# Shaping a nanobody against a DUF2190 family protein

The starting design is a 115-residue nanobody modelled against a DUF2190 family protein from Comamonadaceae.

Target sequence: MTALNKDRTTPQRAADLVADPLAAGVVIFAGSMYVLDGLGNATPATADAAKPVRAVARKRSVQAEGDEQCDGAIGCFRFDNSEGGTAITRVHIGANAFAIDDQTVANAGTCIAGVILDVDEQGVWVRIGTRVPVEAGLAP

Starting design: QVQLQESGGGLVQPGGSLRLSCAASGSISTMSLVGWYRQPPGKQREWVATILRNGIIVYADSVKGRFAISRDNAKNTVYLQMNDLKPEDTAVYYCNARRKRVKSWGQGTQVTVSS

A model of the two together, with the target as the first chain:
Amino acid sequence: MTALNKDRTTPQRAADLVADPLAAGVVIFAGSMYVLDGLGNATPATADAAKPVRAVARKRSVQAEGDEQCDGAIGCFRFDNSEGGTAITRVHIGANAFAIDDQTVANAGTCIAGVILDVDEQGVWVRIGTRVPVEAGLAP
Amino acid sequence: QVQLQESGGGLVQPGGSLRLSCAASGSISTMSLVGWYRQPPGKQREWVATILRNGIIVYADSVKGRFAISRDNAKNTVYLQMNDLKPEDTAVYYCNARRKRVKSWGQGTQVTVSS
Repeated sequence: MTALNKDRTTPQRAADLVADPLAAGVVIFAGSMYVLDGLGNATPATADAAKPVRAVARKRSVQAEGDEQCDGAIGCFRFDNSEGGTAITRVHIGANAFAIDDQTVANAGTCIAGVILDVDEQGVWVRIGTRVPVEAGLAP
Repeated sequence: QVQLQESGGGLVQPGGSLRLSCAASGSISTMSLVGWYRQPPGKQREWVATILRNGIIVYADSVKGRFAISRDNAKNTVYLQMNDLKPEDTAVYYCNARRKRVKSWGQGTQVTVSS
């Protein structure tokens, strides 16, 4: 078996910053959750979205005004909580939050926002973006 | 802000049925959720049922199997079918709707379940 026998130039970039092309006609506001549509283009998160939240927009993007991309951030963000039986409470910590719009999360839905880290009177802390799970109990 | 109006409440005997309506002044298809709440006499308002924009429905345990929420987007109306009514279901029933941070509440309709 052979490992590397010389140094490798490995490209790198910012870990939690992404940029995605905008879908036609969309407005994505700074601080909002967005998803990639079926063509891989950024569009606001809605309860109807089938794909998980891609990132949180770092600035406003308006496709009709000539913006070509949405600049996104992956990380831990606080969003508004839902209400009634779909409201997130402490028993949901560690489970998935679901986006029901571009700024609100719930304990049920189809659009996964991310893992619930904490909840308080001001909202729900959610880890947004892809995280490679540590697979306990699986052998290589 | 969308205006909501409940109707269909009344007096009913135990085991009876009622259908509540929540008519909206605007499109309910754009609401992220529409829900029903109730306030029993002398108690705090409690959640009953929610329908999310994508059609997912969640019920409180106390009403599962007896109540059914549904939505008619063409009529901008959400319904609560209440079957097998019990005296503990006596309350003022409210609907609410949410679009982003804008929340709207109706004025309520009285449901009384009594012998």

All structures and binding outcomes here are computed predictions, and none has been measured. Numbering is sequential along each chain and follows no antibody scheme. Residues belong to the binder unless marked as the target's.

CDR2 lies across target T86, A108 and G109 and reaches target A47 and D48. Framework residues Y37 and W47 meet the target's G84–G85 loop, while CDR1 touches target I100 and E83. CDR3 sets positive charges against target D80, E83 and D102.

Each trial modifies the reference, the best design so far, and is compared with it. Substitutions carry forward only where stated.

## The CDR2 side of the interface

Trial 1. What does R53L do in CDR2?

Result: The variant is predicted to bind more weakly. R53 forms a salt bridge with target D48, whereas leucine rests against target A47. Elsewhere, N96 loses its hydrogen bond to target E83. Leucine may keep the burden of a bulky side chain without the compensating charge.

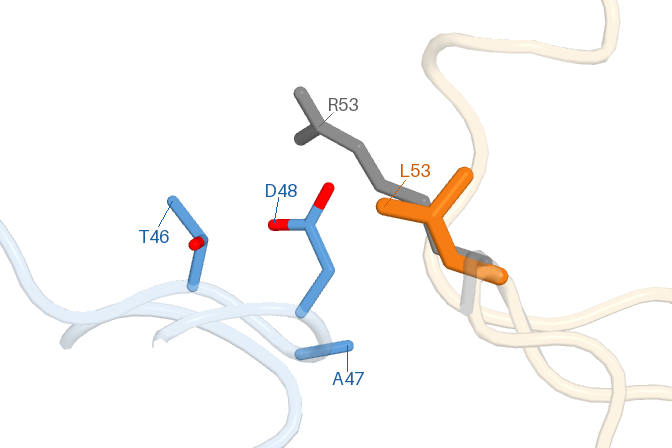
R53L beside target T46, A47 and D48, with the old side chain gray, the new one orange and target residues blue. These views use one predicted model apiece and draw its polar contacts as dashes; the text goes by what most predictions agree on, which may be fewer bonds.

Trial 2. How does T50H, at the start of CDR2, fare?

Result: Predicted binding is weaker. Threonine sits against target T86, but histidine contacts target E83 instead, and the N96 hydrogen bond to that glutamate disappears. The ring probably crowds a space suited to something smaller.

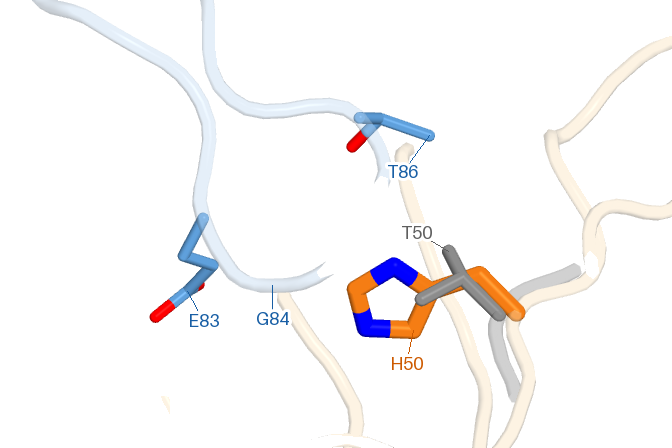
T50H with target E83, G84 and T86.

Trial 3. What follows from L52N in CDR2?

Result: Predicted binding is far weaker. L52 covers target T86 and A108, and with asparagine the binder cannot be placed reliably. The two side chains are similar in size, which suggests that this spot needs a nonpolar surface.

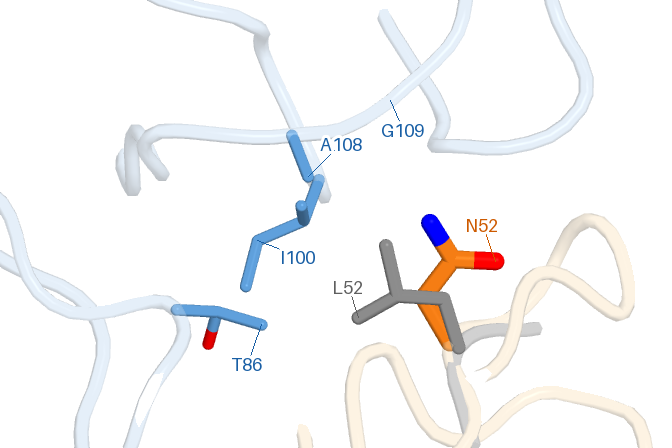
L52N laid onto the reference pose, near target T86, I100, A108 and G109.

## The loops around target I100 and D101

Trial 4. What happens with R53G+K100G, in CDR2 and CDR3?

Result: The variant is predicted to bind more tightly and becomes the reference. The salt bridges to target D48 and D102 go, but the G100 backbone and S32 now hydrogen-bond to target D101. Glycine may let the loops settle closer, and exposed salt bridges often contribute little. Neither substitution can be credited alone.

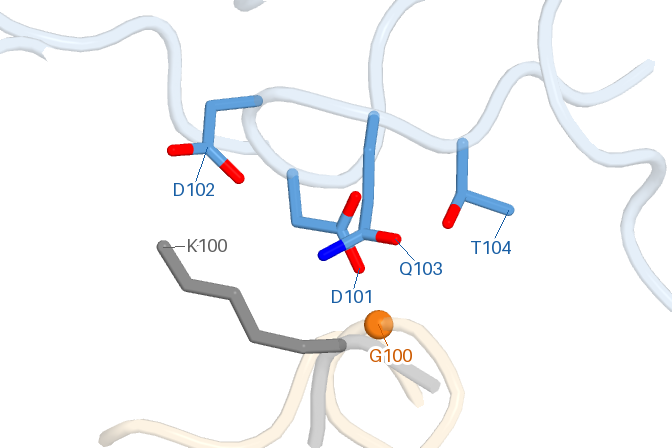
K100G with target D101, D102, Q103 and T104.

Trial 5. How does S32L+L33E in CDR1 affect the design?

Result: It is predicted to bind much more weakly, with no dependable placement. In the reference, S32 hydrogen-bonds to target D101 and the backbone of target I100, while L33 grazes target E83. Leucine removes the hydroxyl, and glutamate brings negative charge toward an acidic surface, so either could be responsible.

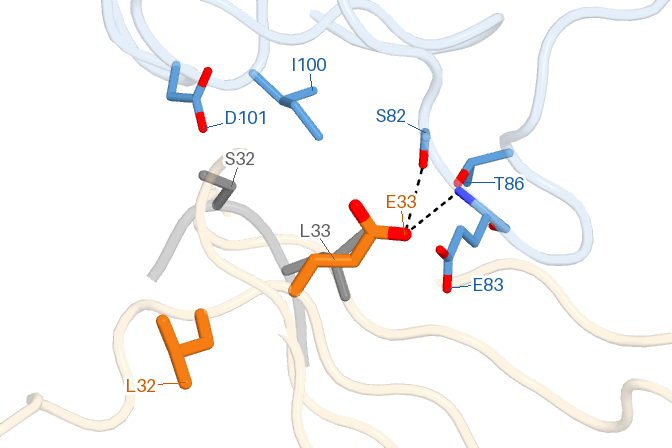
S32L+L33E among target S82, E83, T86, I100 and D101.

Trial 6. What comes of L33Y+L52Y+I56T, across CDR1 and CDR2?

Result: Predicted binding is far weaker, and the binder's position becomes uncertain. L52 had fitted against target T86, I100 and A108, with L33 nearby and I56 on target G109. The tyrosines may overfill this region, though the three effects cannot be separated.

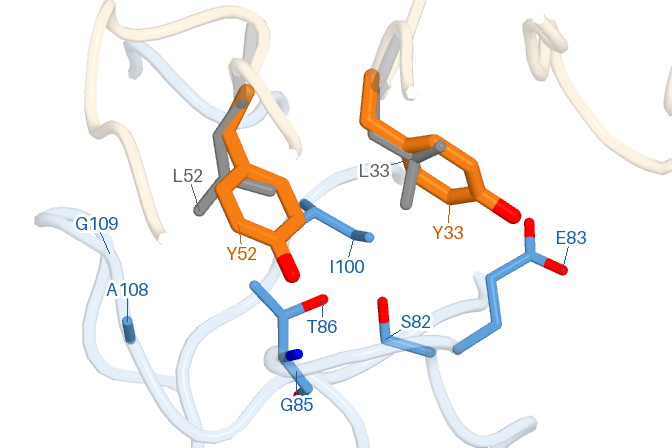
L33Y+L52Y laid onto the reference pose, near target E83, T86, I100 and A108.

## CDR3 and the acidic patch

Trial 7. What is the effect of N54Q+R98Y+R101H, in CDR2 and CDR3?

Result: The variant is predicted to bind far more weakly. Y98 loses arginine's salt bridge to target E83 and hydrogen bond to the target N81 backbone. H101 trades a salt bridge with target D80 for a hydrogen bond to target Q103, and position 54 shifts its hydrogen bonding from target A47 and T110 to target D48. Removing positive charge opposite the acids is a plausible cause.

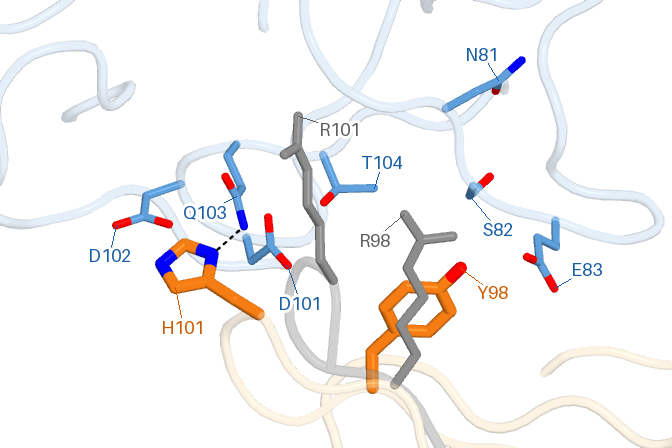
R98Y+R101H with target N81, E83, D101 and Q103.

Trial 8. How does R99Y+R101H in CDR3 compare with the reference?

Result: Predicted binding is weaker. R99 only brushes target D101, and tyrosine finds no lasting contact. H101 again leaves target D80 for target Q103, and G100 loses its backbone hydrogen bond. R98 picks up a salt bridge to target D80, which may cushion the loss.

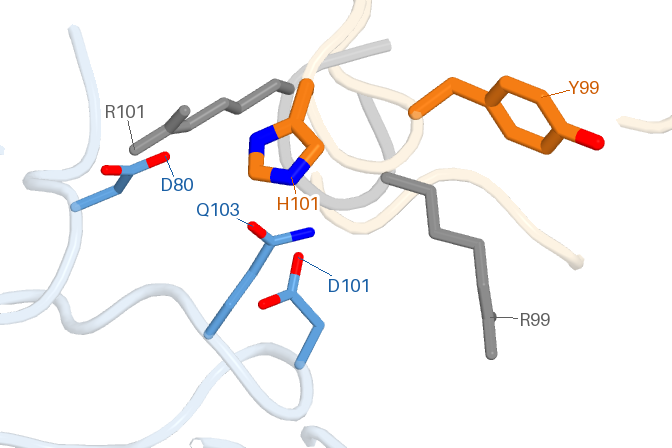
R99Y+R101H near target D80, D101 and Q103.

Trial 9. What does G100N+K103R do in the same loop?

Result: Predicted binding is much weaker. R103 preserves lysine's salt bridge to target E83, but N100 lacks glycine's backbone hydrogen bond to target D101, and R98 releases the target N81 backbone. These changes suggest a rearranged loop, without isolating either substitution.

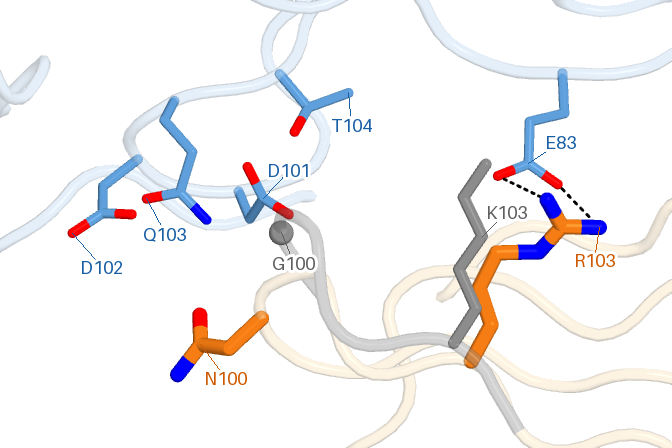
G100N+K103R with target E83, D101 and Q103.

## CDR2 between target D48 and T86

Trial 10. How does the design respond to L52F in CDR2?

Result: It is predicted to bind far more weakly. Leucine nestles among target T86, I100 and A108, while the phenylalanine variant yields no trustworthy arrangement. Being nonpolar is apparently insufficient here, and the broad, rigid ring probably does not fit.

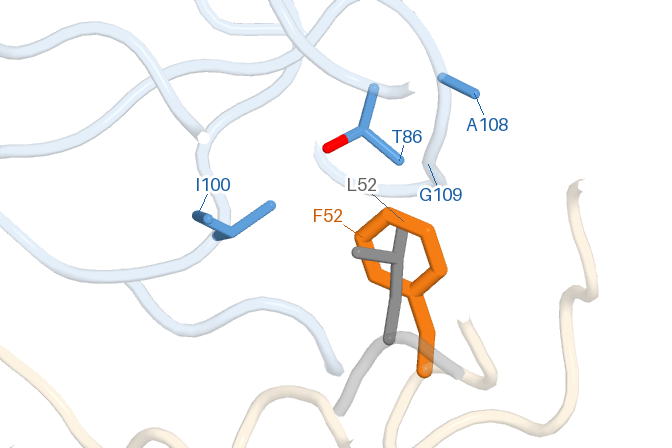
L52F beside target T86, I100, A108 and G109.

Trial 11. What about N54L, further along CDR2?

Result: Predicted binding is stronger, and N54L joins the reference. Asparagine hydrogen-bonds to target T110 and the target A47 backbone. Leucine gives these up, lying against target D48 and hydrogen-bonding to it through its own backbone. The old bonds may scarcely repay the cost of stripping water from an amide. Q54 makes similar contacts in trial 7, where the other substitutions obscure its effect.

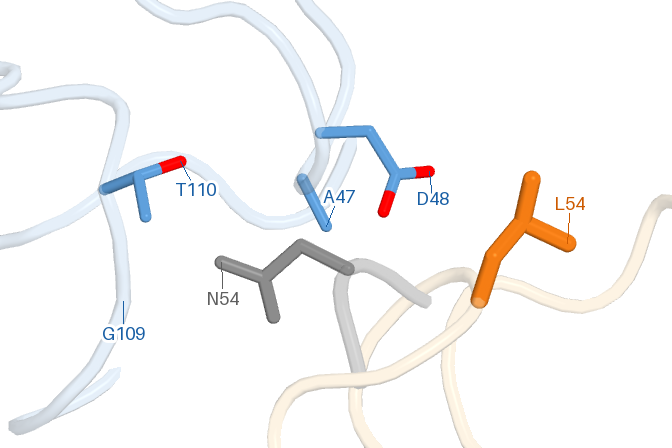
N54L with target A47, D48, G109 and T110.

Trial 12. What happens with V58F, at the end of CDR2?

Result: The variant is predicted to bind much more weakly. Phenylalanine keeps valine's contact with target T86 and also reaches target A108. However, T50 comes away from target T86, and L33 and N96 lose their hold on target E83. The ring seems to gain its extra contact by displacing its neighbours.

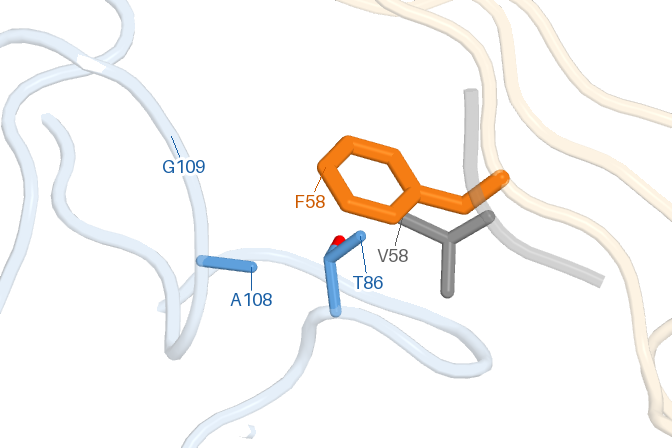
V58F near target T86, A108 and G109.

Trial 13. How does L52K+V58S+K103R, spanning CDR2 and CDR3, fare?

Result: Predicted binding is far weaker, and no reliable complex emerges. Lysine puts a charge where L52 meets target T86, I100 and A108, and serine removes the nonpolar surface that V58 offers target T86. Both are plausible liabilities. Arginine could in principle keep the K103 salt bridge to target E83, but its share is unknown.

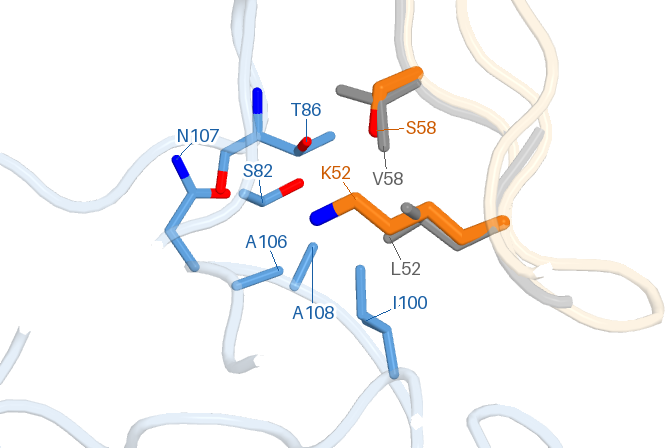
L52K+V58S laid onto the reference pose, near target T86, I100, A106 and A108.

## The face formed by the three CDRs

Trial 14. What follows from S32Q+G53I+R98F, with one substitution in each CDR?

Result: The variant is predicted to bind far more weakly, and its placement is unresolved. Phenylalanine cannot reproduce the polar bonds from R98 to target N81 and E83. Glutamine lengthens a side chain already touching target I100 and D101, and isoleucine adds bulk near target A47 and D48. Any of these might contribute.

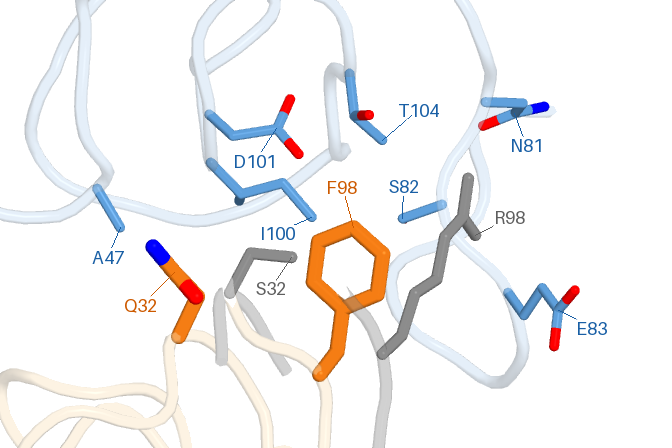
S32Q+R98F with target N81, E83, I100 and D101.

Trial 15. What does S32Y+G53L+G100I do across the same loops?

Result: Predicted binding is much weaker, with no convincing bound orientation. In the reference, S32 and G100 hydrogen-bond to target D101, and G53 skims target A47 and D48. Enlarging all three probably prevents that close approach.

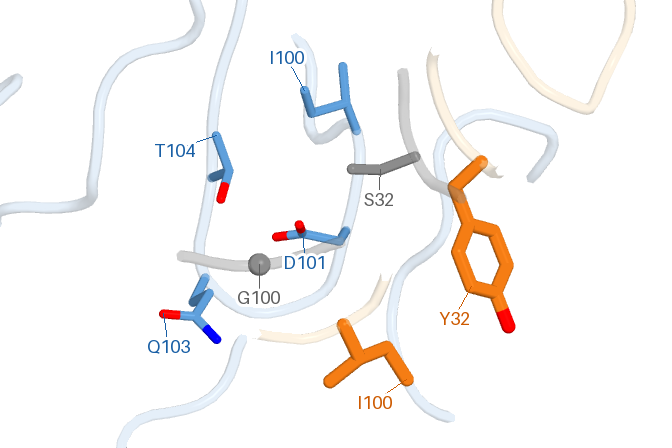
S32Y+G100I laid onto the reference pose, near target I100, D101, Q103 and T104.

Trial 16. What is the effect of G100S in CDR3?

Result: The variant is predicted to bind far more weakly. Serine hydrogen-bonds to target Q103 in place of glycine's backbone bond to target D101, and S32 loses its grip on target D101 too. New hydrogen bonds from R98 and R101 do not compensate. Since even this small side chain is costly, the loop probably needs a shape or closeness that glycine allows.

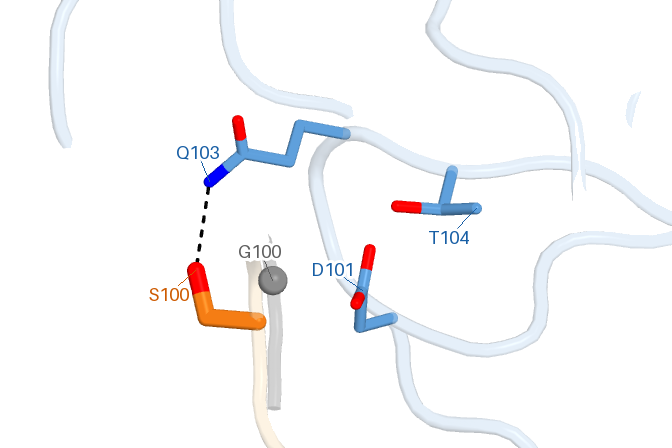
G100S beside target D101, Q103 and T104.

Trial 17. How does S32A+L54I+G100P, touching each CDR, turn out?

Result: Predicted binding is far weaker, and the new contacts cannot be assigned. Alanine lacks the hydroxyl that S32 offers target D101, and isoleucine changes the branching where L54 meets target D48. Proline stiffens the backbone and has no amide hydrogen to donate, so it may disrupt the bond from G100 to target D101.

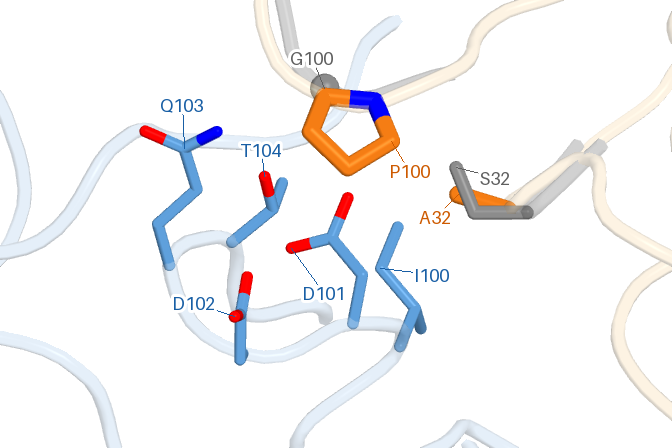
S32A+G100P with target I100, D101, D102 and Q103.

Trial 18. What comes of L52I+I56T+R99K, in CDR2 and CDR3?

Result: The variant is predicted to bind more tightly, and all three substitutions are kept. I52 still contacts target T86, I100 and A108, T56 still meets target G109, and position 99 remains without a stable partner. L33 gains contact with target I100 and K103 with target E83, while S32 lets go of target D101. The contacts do not clearly explain the gain or single out a substitution.

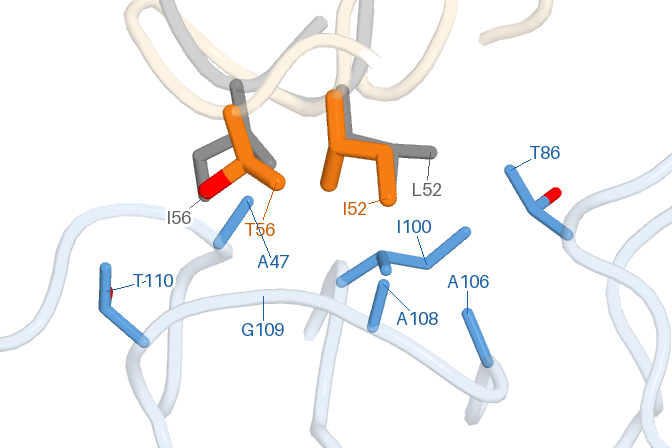
L52I+I56T among target T86, I100, A108 and G109.

## The whole interface

The best design carries L52I+R53G+N54L+I56T+R99K+K100G. It is predicted to bind far more tightly than the starting design, with a confidently modelled interface.

Final design: QVQLQESGGGLVQPGGSLRLSCAASGSISTMSLVGWYRQPPGKQREWVATIIGLGTIVYADSVKGRFAISRDNAKNTVYLQMNDLKPEDTAVYYCNARKGRVKSWGQGTQVTVSS

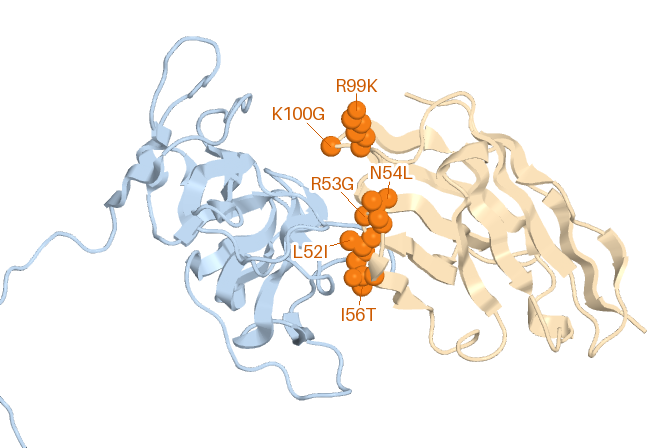
The final complex, with the target pale blue, the binder pale orange and side chains that differ from the start as orange spheres.

## What this target wants from a binder

Against target T86, I100 and A108, the predictions favor a medium-sized aliphatic residue at position 52, either isoleucine or leucine, flanked by compact T50 and V58. Asparagine or phenylalanine at 52, histidine at 50 and phenylalanine at 58 each weaken predicted binding on their own.

Opposite the acidic patch they favor positive charge, with R98 and K103 at target E83 and R101 at target D80, though the evidence comes from combined substitutions. N96 also hydrogen-bonds to target E83, and Y37 and W47 hold the target's G84–G85 loop, but no trial varies these three.

Elsewhere, the predictions favor glycine at 100, leucine at 54 and, less certainly, small residues at 32 and 53. They argue against adding bulk where the loops approach closely, or gaining a local contact at the expense of the surrounding fit.